Antibody Fv substitutions against an Alishewanella polyketide cyclase/dehydrase

Target, the polyketide cyclase/dehydrase: MPLVNYRVKVHASANKLWDMMLDKMRRPDKYVPGIVRVAILREHSANCIEREMETAQGKVIRELIVAEPLTLTVIFKSYQDEVYSGFVTNTIFEEDDGVYLDYTLNWTLKPGKSAAQPDSFWQETIKNAVLHAKQLAES

Starting Fv: VH: EVQLVQSGAEVKKPGSSVKVSCKASGYNITKYYMHWVRQAPGQGLEWIGEILALVDTINYNQKFKDRATLTVDKSTSTAYMELSSLRSEDTAVYYCARSLPYFYDTTGFDIWGQGTLVTVSS VL: DIQMTQSPSSVSASVGDRVTITCKASQGINSNRAWYQQKPGKSPKLLIYAGDKLQSGVPSRFSDSGSGTDFTLTISSLQPEDFATYFCQQYYKRPYTFGGGTKVEIK

Folding the sequences together gives this model.
């Protein structure tokens, strides 16, 4: 039942980082290693889409994604997942000493299902994802 | 074509160090984990550690933590494993191998280098 | 550390035989497991990963079955190129560990 997060200071403007988060919701292949195909299945609005992506190993992932600009948060909800329910958030925090990026994964197991991975796997996945976004924003 | 090509065999004295190279071609070396695995003569496989150069993440098998150093030179697309304070039991073939990082999918080690024999003898 | 216990250590078989190799993990590893083939003087070659997924270019005579602690590699009809040593691996939790190997030899 993973509840994990990673938060890091990013030496870039909040506006640049937000534009990157919006680009990532539509083009995860530019930000997430191993994504080889992306399709927008449905566009509910500019800030709310259903997206399908495929990994290099053939796994297909479908997500309902909502970007909320007032809170600088993008919410990702996988649907049709057989093991987990829950969400991932990408949130930008503007603090007195700079801009921070937080990724939070909050999932629960569906009835009768067993954890596919240990919690440490998800913690490292989230950490690597945030650090990669930081590196791209600062380049 | 994706390839991992390793440096040649080495003969070392006890107490010295060895640095094995692994040159990646056909893909971006920084976007995959690079693993190091060794195999003593007639023995099984032993994982030494891994490096993900994209974000400078390094994980060592605790057995090797004090003696092994993993690095990547991004400009030459080459990974390195250095093992210090060599002993006769470090005699083995050393392999590099890659795997996809854990974002949405899991893989085994899908591409391996050809191996580098390191012999430690007096 | 997760111990991988592989059996048998060797098997003598003829072309056309069905060969099974078992692997037992000391704790649950779910589908974070792989099988490798290694021929003398060569590096390991990935056959199966993520439980039962065949690596590209690997013949369908290779399969995995079992649970997160007990699983089996099956070669349904042994071919001349299948005489090799086979290793199971877990990549569920670091350090990643391998079984001791099973040498498949010609009878």

The site centres on a target helix that carries Phe121, Glu124, Asn128 and His132. Nearby lie loops around Pro33, Gln57 and Gln117, plus strand residues Met53, Lys59 and Ile61. Binder residues are marked HC (heavy chain) or LC (light chain) and numbered sequentially along each chain; unmarked residues are the target's. All structures and binding effects are computed, not measured, and may be mistaken. Each round modifies the template, meaning the best design so far.

1. A quick pass on HC Leu54Met, HC Tyr102Phe and HC Phe103Tyr predicts badly hurt binding. In the template, HC Leu54 rests on His132, HC Tyr102 grazes Phe121 and Thr125, and HC Phe103 meets Val32, Pro33 and Asn128. The variant has no reliable placement, so contacts cannot identify a culprit.

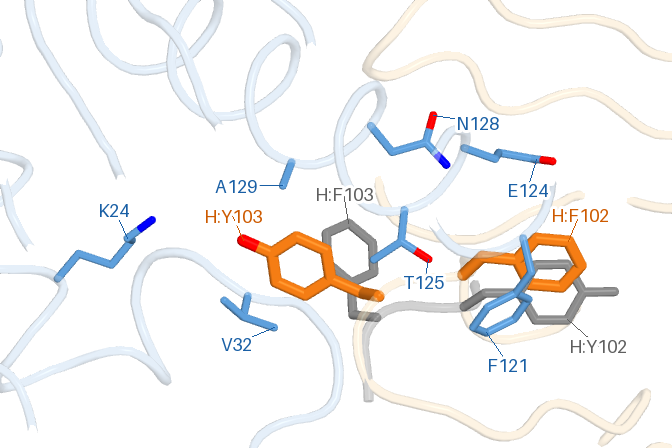
HC Phe103Tyr and HC Tyr102Phe, with old side chains gray, new ones orange, and target residues including Val32, Phe121 and Thr125 blue. Only one of the repeated predictions is pictured each time, with dashes for its possible hydrogen bonds; the description keeps to bonds found in a majority of the models.

2. With HC Leu54Met, HC Tyr102Gly and HC Tyr104Lys, the binder is predicted to fall far below the template. HC Tyr104 normally covers Met53 and Ile61. Lysine may suit that greasy patch poorly and glycine may loosen CDR-H3, but the new pose is too uncertain to tell.

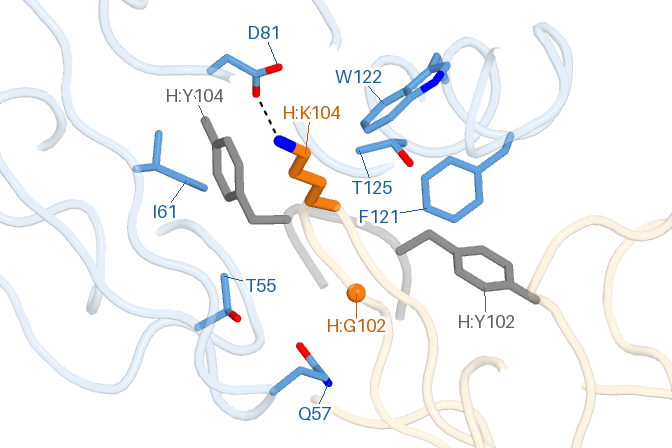
HC Tyr104Lys and HC Tyr102Gly near Ile61, Phe121 and Trp122.

3. The LC Arg94Lys variant's modelled grip is much tighter than before. Both side chains form a salt bridge from CDR-L3 to Glu124, while LC Tyr49 loses its packing against Gln57. Lysine's compact charged group may fit better, though the contacts don't explain so large a gain. This becomes the template.

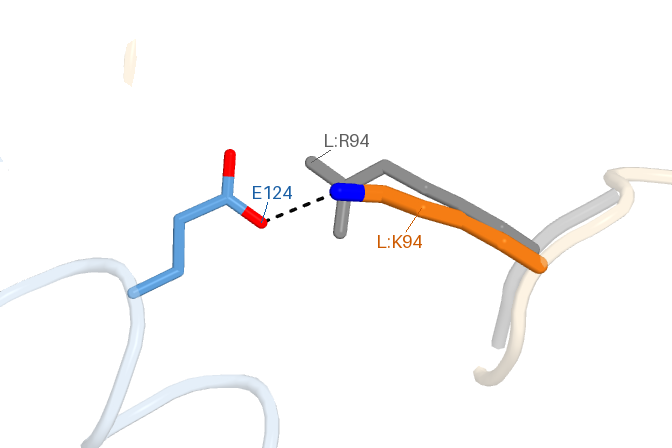
LC Arg94Lys beside Glu124.

4. For HC Tyr33Gln, the prediction is essentially unchanged affinity. The CDR-H1 tyrosine hydrogen-bonds to Glu124 and Asn128, whereas glutamine finds no lasting partner. Those bonds may be worth little over bonds to water, or a new contact between HC Leu52 and Asn128 may compensate. The template keeps tyrosine.

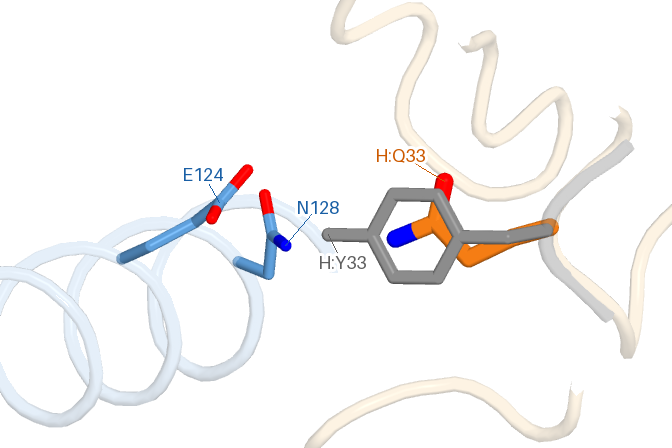
HC Tyr33Gln with Glu124 and Asn128.

5. HC Asp105Trp seems to hurt predicted binding severely. Aspartate only brushes the target, while tryptophan hydrogen-bonds to Gln57 and lies against it and Lys59. Contacts also appear elsewhere, so a fuller interface is no guarantee. Losing the negative charge near Lys59, or accommodating so much bulk, may be the cost.

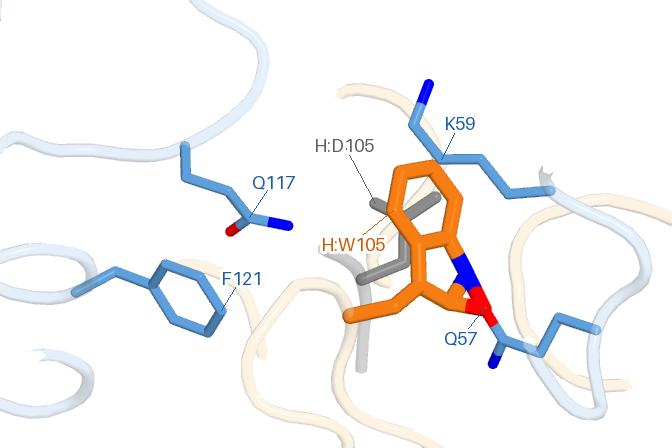
HC Asp105Trp among Gln57, Lys59, Gln117 and Phe121.

6. With LC Lys93Glu, the binder is predicted to outperform the template. Lysine touches Pro118, and glutamate has no persistent contact. Meanwhile HC Leu52 picks up Asn128, LC Tyr49 regains Gln57 and HC Tyr102 leaves Phe121. The benefit looks indirect, perhaps through charge balance or a small shift in seating. The substitution carries forward.

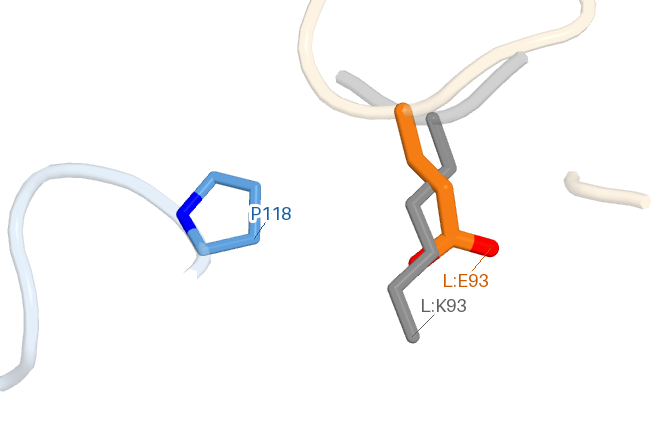
LC Lys93Glu next to Pro118.

7. The variant with HC Val55Thr, HC Asn59Leu and HC Asp105Gly has a far looser computed grip. The template sets HC Val55 against Asn128, Leu131 and His132, bonds HC Asn59 to Glu124, and rests HC Asp105 on Lys59. Each substitution could disturb its local pairing, but without a trustworthy pose none can be singled out.

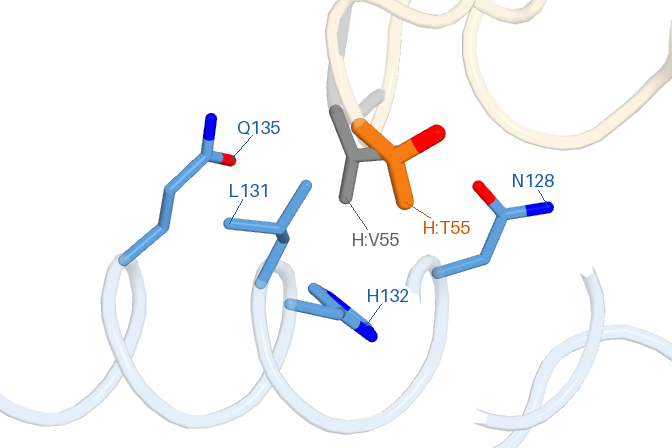
HC Val55Thr laid onto the template's pose, near Asn128, Leu131, His132 and Gln135.

8. LC Tyr92Thr brings a predicted loss of affinity. Tyrosine spans Gln117 and Pro118, while the shorter threonine reaches only Pro118. Reduced coverage of this loop may matter in this background, even though HC Tyr104 gains a contact with Trp107.

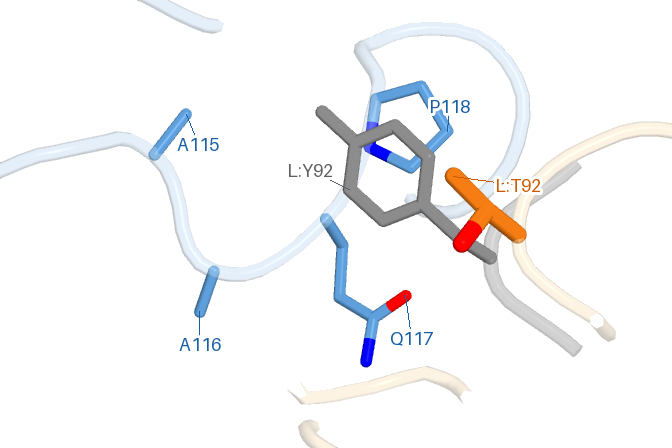
LC Tyr92Thr along the loop from Ala115 to Pro118.

9. HC Tyr33Ser seems binding-neutral in the prediction. The hydrogen bonds to Glu124 and Asn128 disappear again, while HC Asp105 and LC Lys53 pick up Gln57. Together with round 4, this suggests the tyrosine is dispensable, though the template stays as it is.

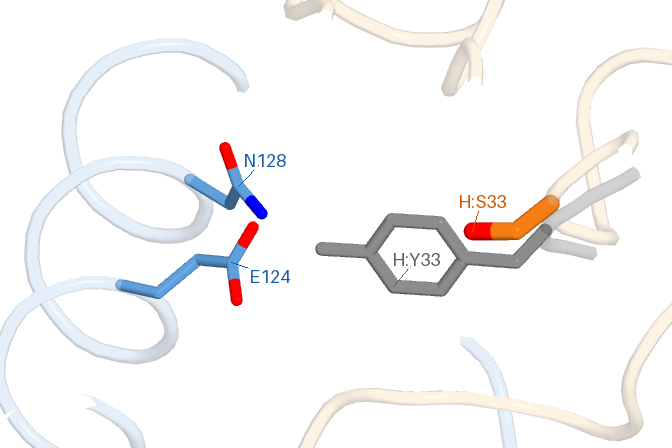
HC Tyr33Ser facing Glu124 and Asn128.

10. With HC Thr106Leu and LC Asn30Phe, the binder is expected to underperform the template. Leucine keeps threonine's contact with Phe121. Phenylalanine trades hydrogen bonds to the Ala115 and Ala116 backbone for packing along Ser114 to Ala116, and LC Tyr49 slips off Gln57. Exposed backbone plausibly prefers a polar partner, but neither substitution is tested alone.

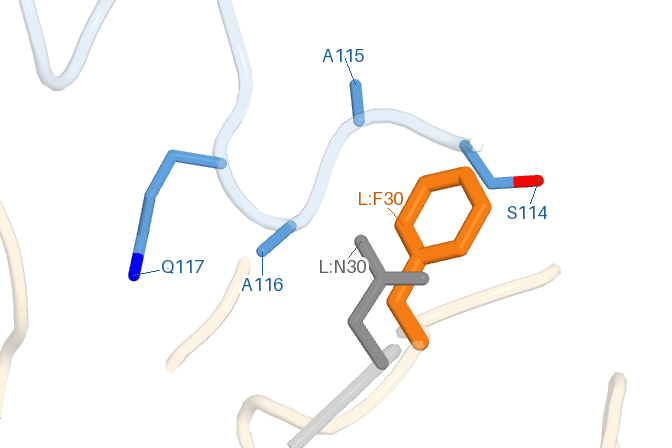
LC Asn30Phe along Ser114, Ala115, Ala116 and Gln117.

11. Combining HC Val55Phe, HC Phe103Ile and LC Tyr92Arg leaves the modelled grip much looser. This puts extra bulk at a position facing Leu131 and His132, and removes both the ring on Val32, Thr125 and Ala129 and the ring on Gln117 and Pro118. No dependable pose emerges to show which matters.

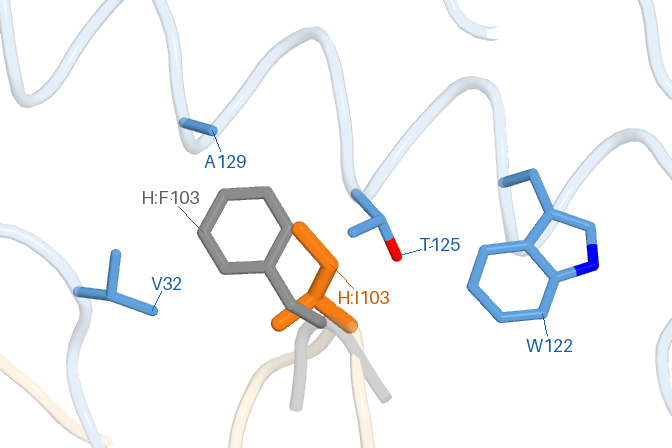
HC Phe103Ile with Val32, Trp122, Thr125 and Ala129.

12. For HC Phe103Tyr alone, predicted affinity is about the same. The ring stays on Val32 and Thr125 but gives up Ala129. The hydroxyl appears tolerated, making it unlikely to explain round 1 by itself. Phenylalanine stays.

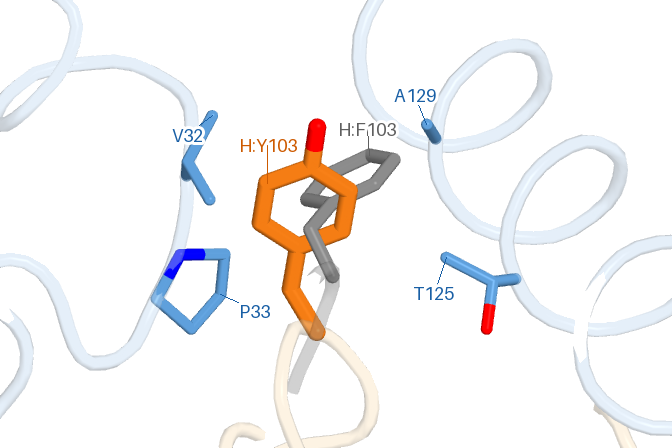
HC Phe103Tyr near Val32, Pro33, Thr125 and Ala129.

13. HC Asp105Glu with HC Thr106Pro seems to help predicted binding. Aspartate's contact with Lys59 gives way to a backbone hydrogen bond from glutamate to Gln57, and proline adds Gln117 while keeping Phe121. HC Leu100 also reaches Gln57 as LC Tyr49 leaves it. Proline may steady CDR-H3 while glutamate preserves its charge, but the credit belongs to the pair. Both enter the template.

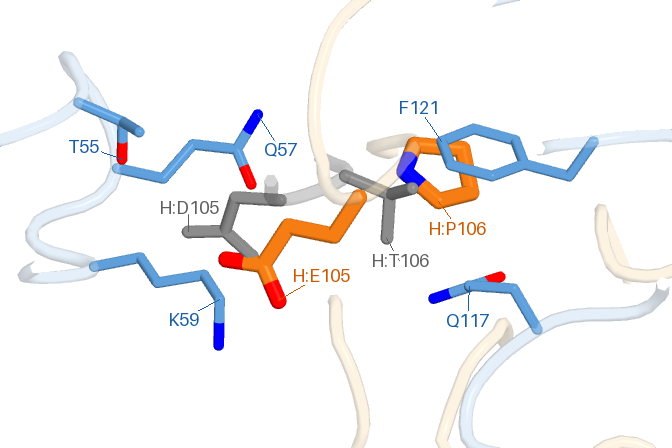
HC Asp105Glu and HC Thr106Pro with Gln57, Lys59, Gln117 and Phe121.

14. With HC Phe103Ile, HC Glu105Asp and HC Pro106Asp, the binder is predicted to trail the template by a wide margin. HC Phe103 here covers Val32 to Gly34 and Thr55, whereas isoleucine sits on Trp122 and Thr125. HC Asp105 bonds to Thr55, and HC Asp106 loses proline's packing. Lost nonpolar contact and two adjacent acids are both plausible costs.

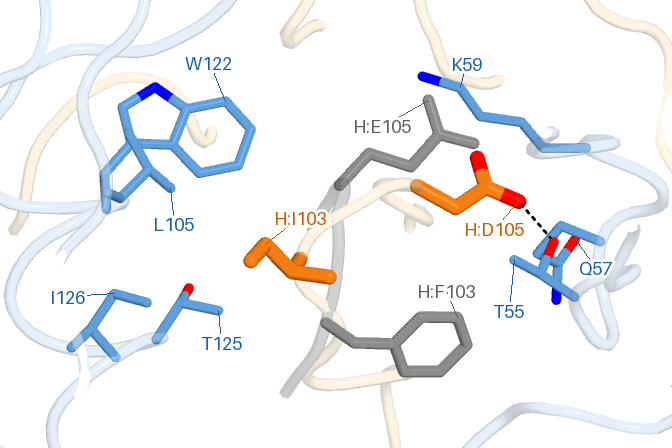
HC Phe103Ile and HC Glu105Asp near Thr55, Gln57, Trp122 and Thr125.

15. The variant with HC Tyr33Phe, HC Leu52Ile and HC Thr57Ser has a looser computed grip. All three original residues engage Asn128, and their replacements at most graze it. CDR-H3 also sheds contacts with Met53, Gln57 and Gln117. Since HC Tyr33 is replaceable alone, the cause may be the CDR-H2 changes or the combined retreat from Asn128.

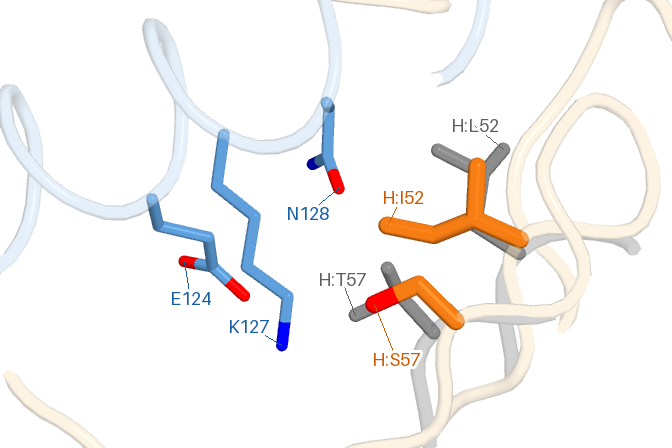
HC Thr57Ser and HC Leu52Ile beside Glu124, Lys127 and Asn128.

16. For HC Leu100Phe, HC Tyr102Phe and LC Tyr92Glu, the prediction is a gain of affinity. HC position 100 moves from Gln57 to Pro33 and Gly34, while HC position 102 moves from Pro33 and Asn128 to Gly34, Ala56 and Gln57. HC Phe103 regains Ala129, although HC Leu54 and HC Pro101 leave Pro33 and LC Asn30 loses its bond to Ala115. Like threonine in round 8, LC Glu92 keeps only Pro118. Flat rings against small loop residues may outweigh these losses, but no substitution is isolated. All three are kept.

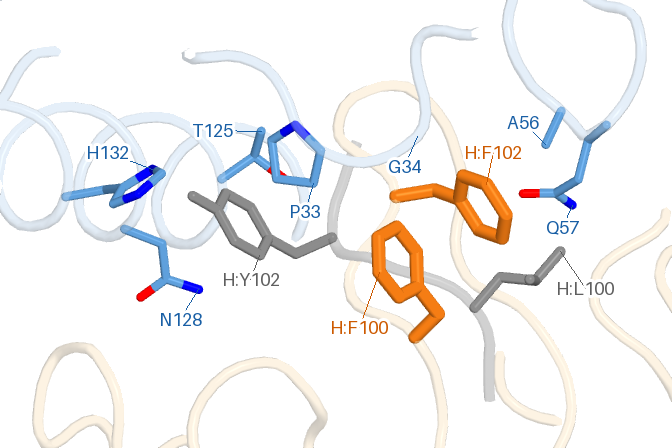
HC Tyr102Phe and HC Leu100Phe with Pro33, Gly34, Ala56 and Gln57.

The best design comes from round 16 and is predicted to bind far better than the start. It carries HC Leu100Phe, HC Tyr102Phe, HC Asp105Glu, HC Thr106Pro, LC Tyr92Glu, LC Lys93Glu and LC Arg94Lys.

Final Fv: VH: EVQLVQSGAEVKKPGSSVKVSCKASGYNITKYYMHWVRQAPGQGLEWIGEILALVDTINYNQKFKDRATLTVDKSTSTAYMELSSLRSEDTAVYYCARSFPFFYEPTGFDIWGQGTLVTVSS VL: DIQMTQSPSSVSASVGDRVTITCKASQGINSNRAWYQQKPGKSPKLLIYAGDKLQSGVPSRFSDSGSGTDFTLTISSLQPEDFATYFCQQYEEKPYTFGGGTKVEIK

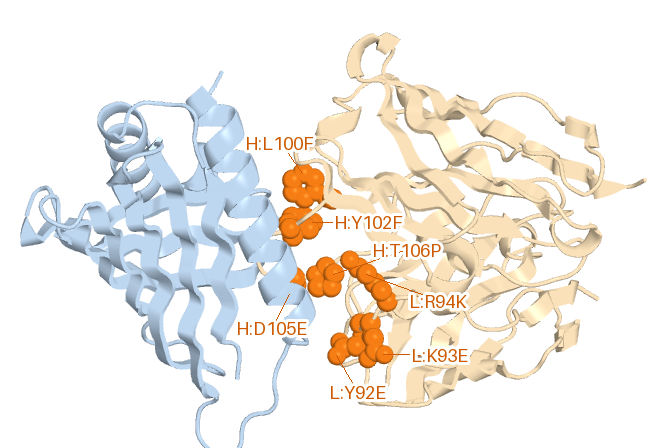
The final complex, with the target pale blue, the binder pale orange and side chains that differ from the start as orange spheres.

The predictions favor an aromatic CDR-H3: HC Phe100 and HC Phe102 on the loops around Gly34 and Gln57, phenylalanine or tyrosine at HC 103 against Val32 and Thr125, and HC Tyr104 over Met53 and Ile61, followed by the HC Glu105 and HC Pro106 pair. They prefer lysine to arginine at LC 94, opposite Glu124, and glutamate at LC 93. The best design also retains nonpolar HC Leu54 and HC Val55 by His132, and hydrogen bonds from HC Thr57, HC Asn59, LC Asn30 and LC Asn32. HC Tyr33 is negotiable.

The same predictions argue against tryptophan at HC 105 and threonine at LC 92. More tentatively, because the evidence comes from combinations, they disfavor removing the rings at HC 103 and HC 104, replacing HC Val55, or stripping several partners from Asn128 at once.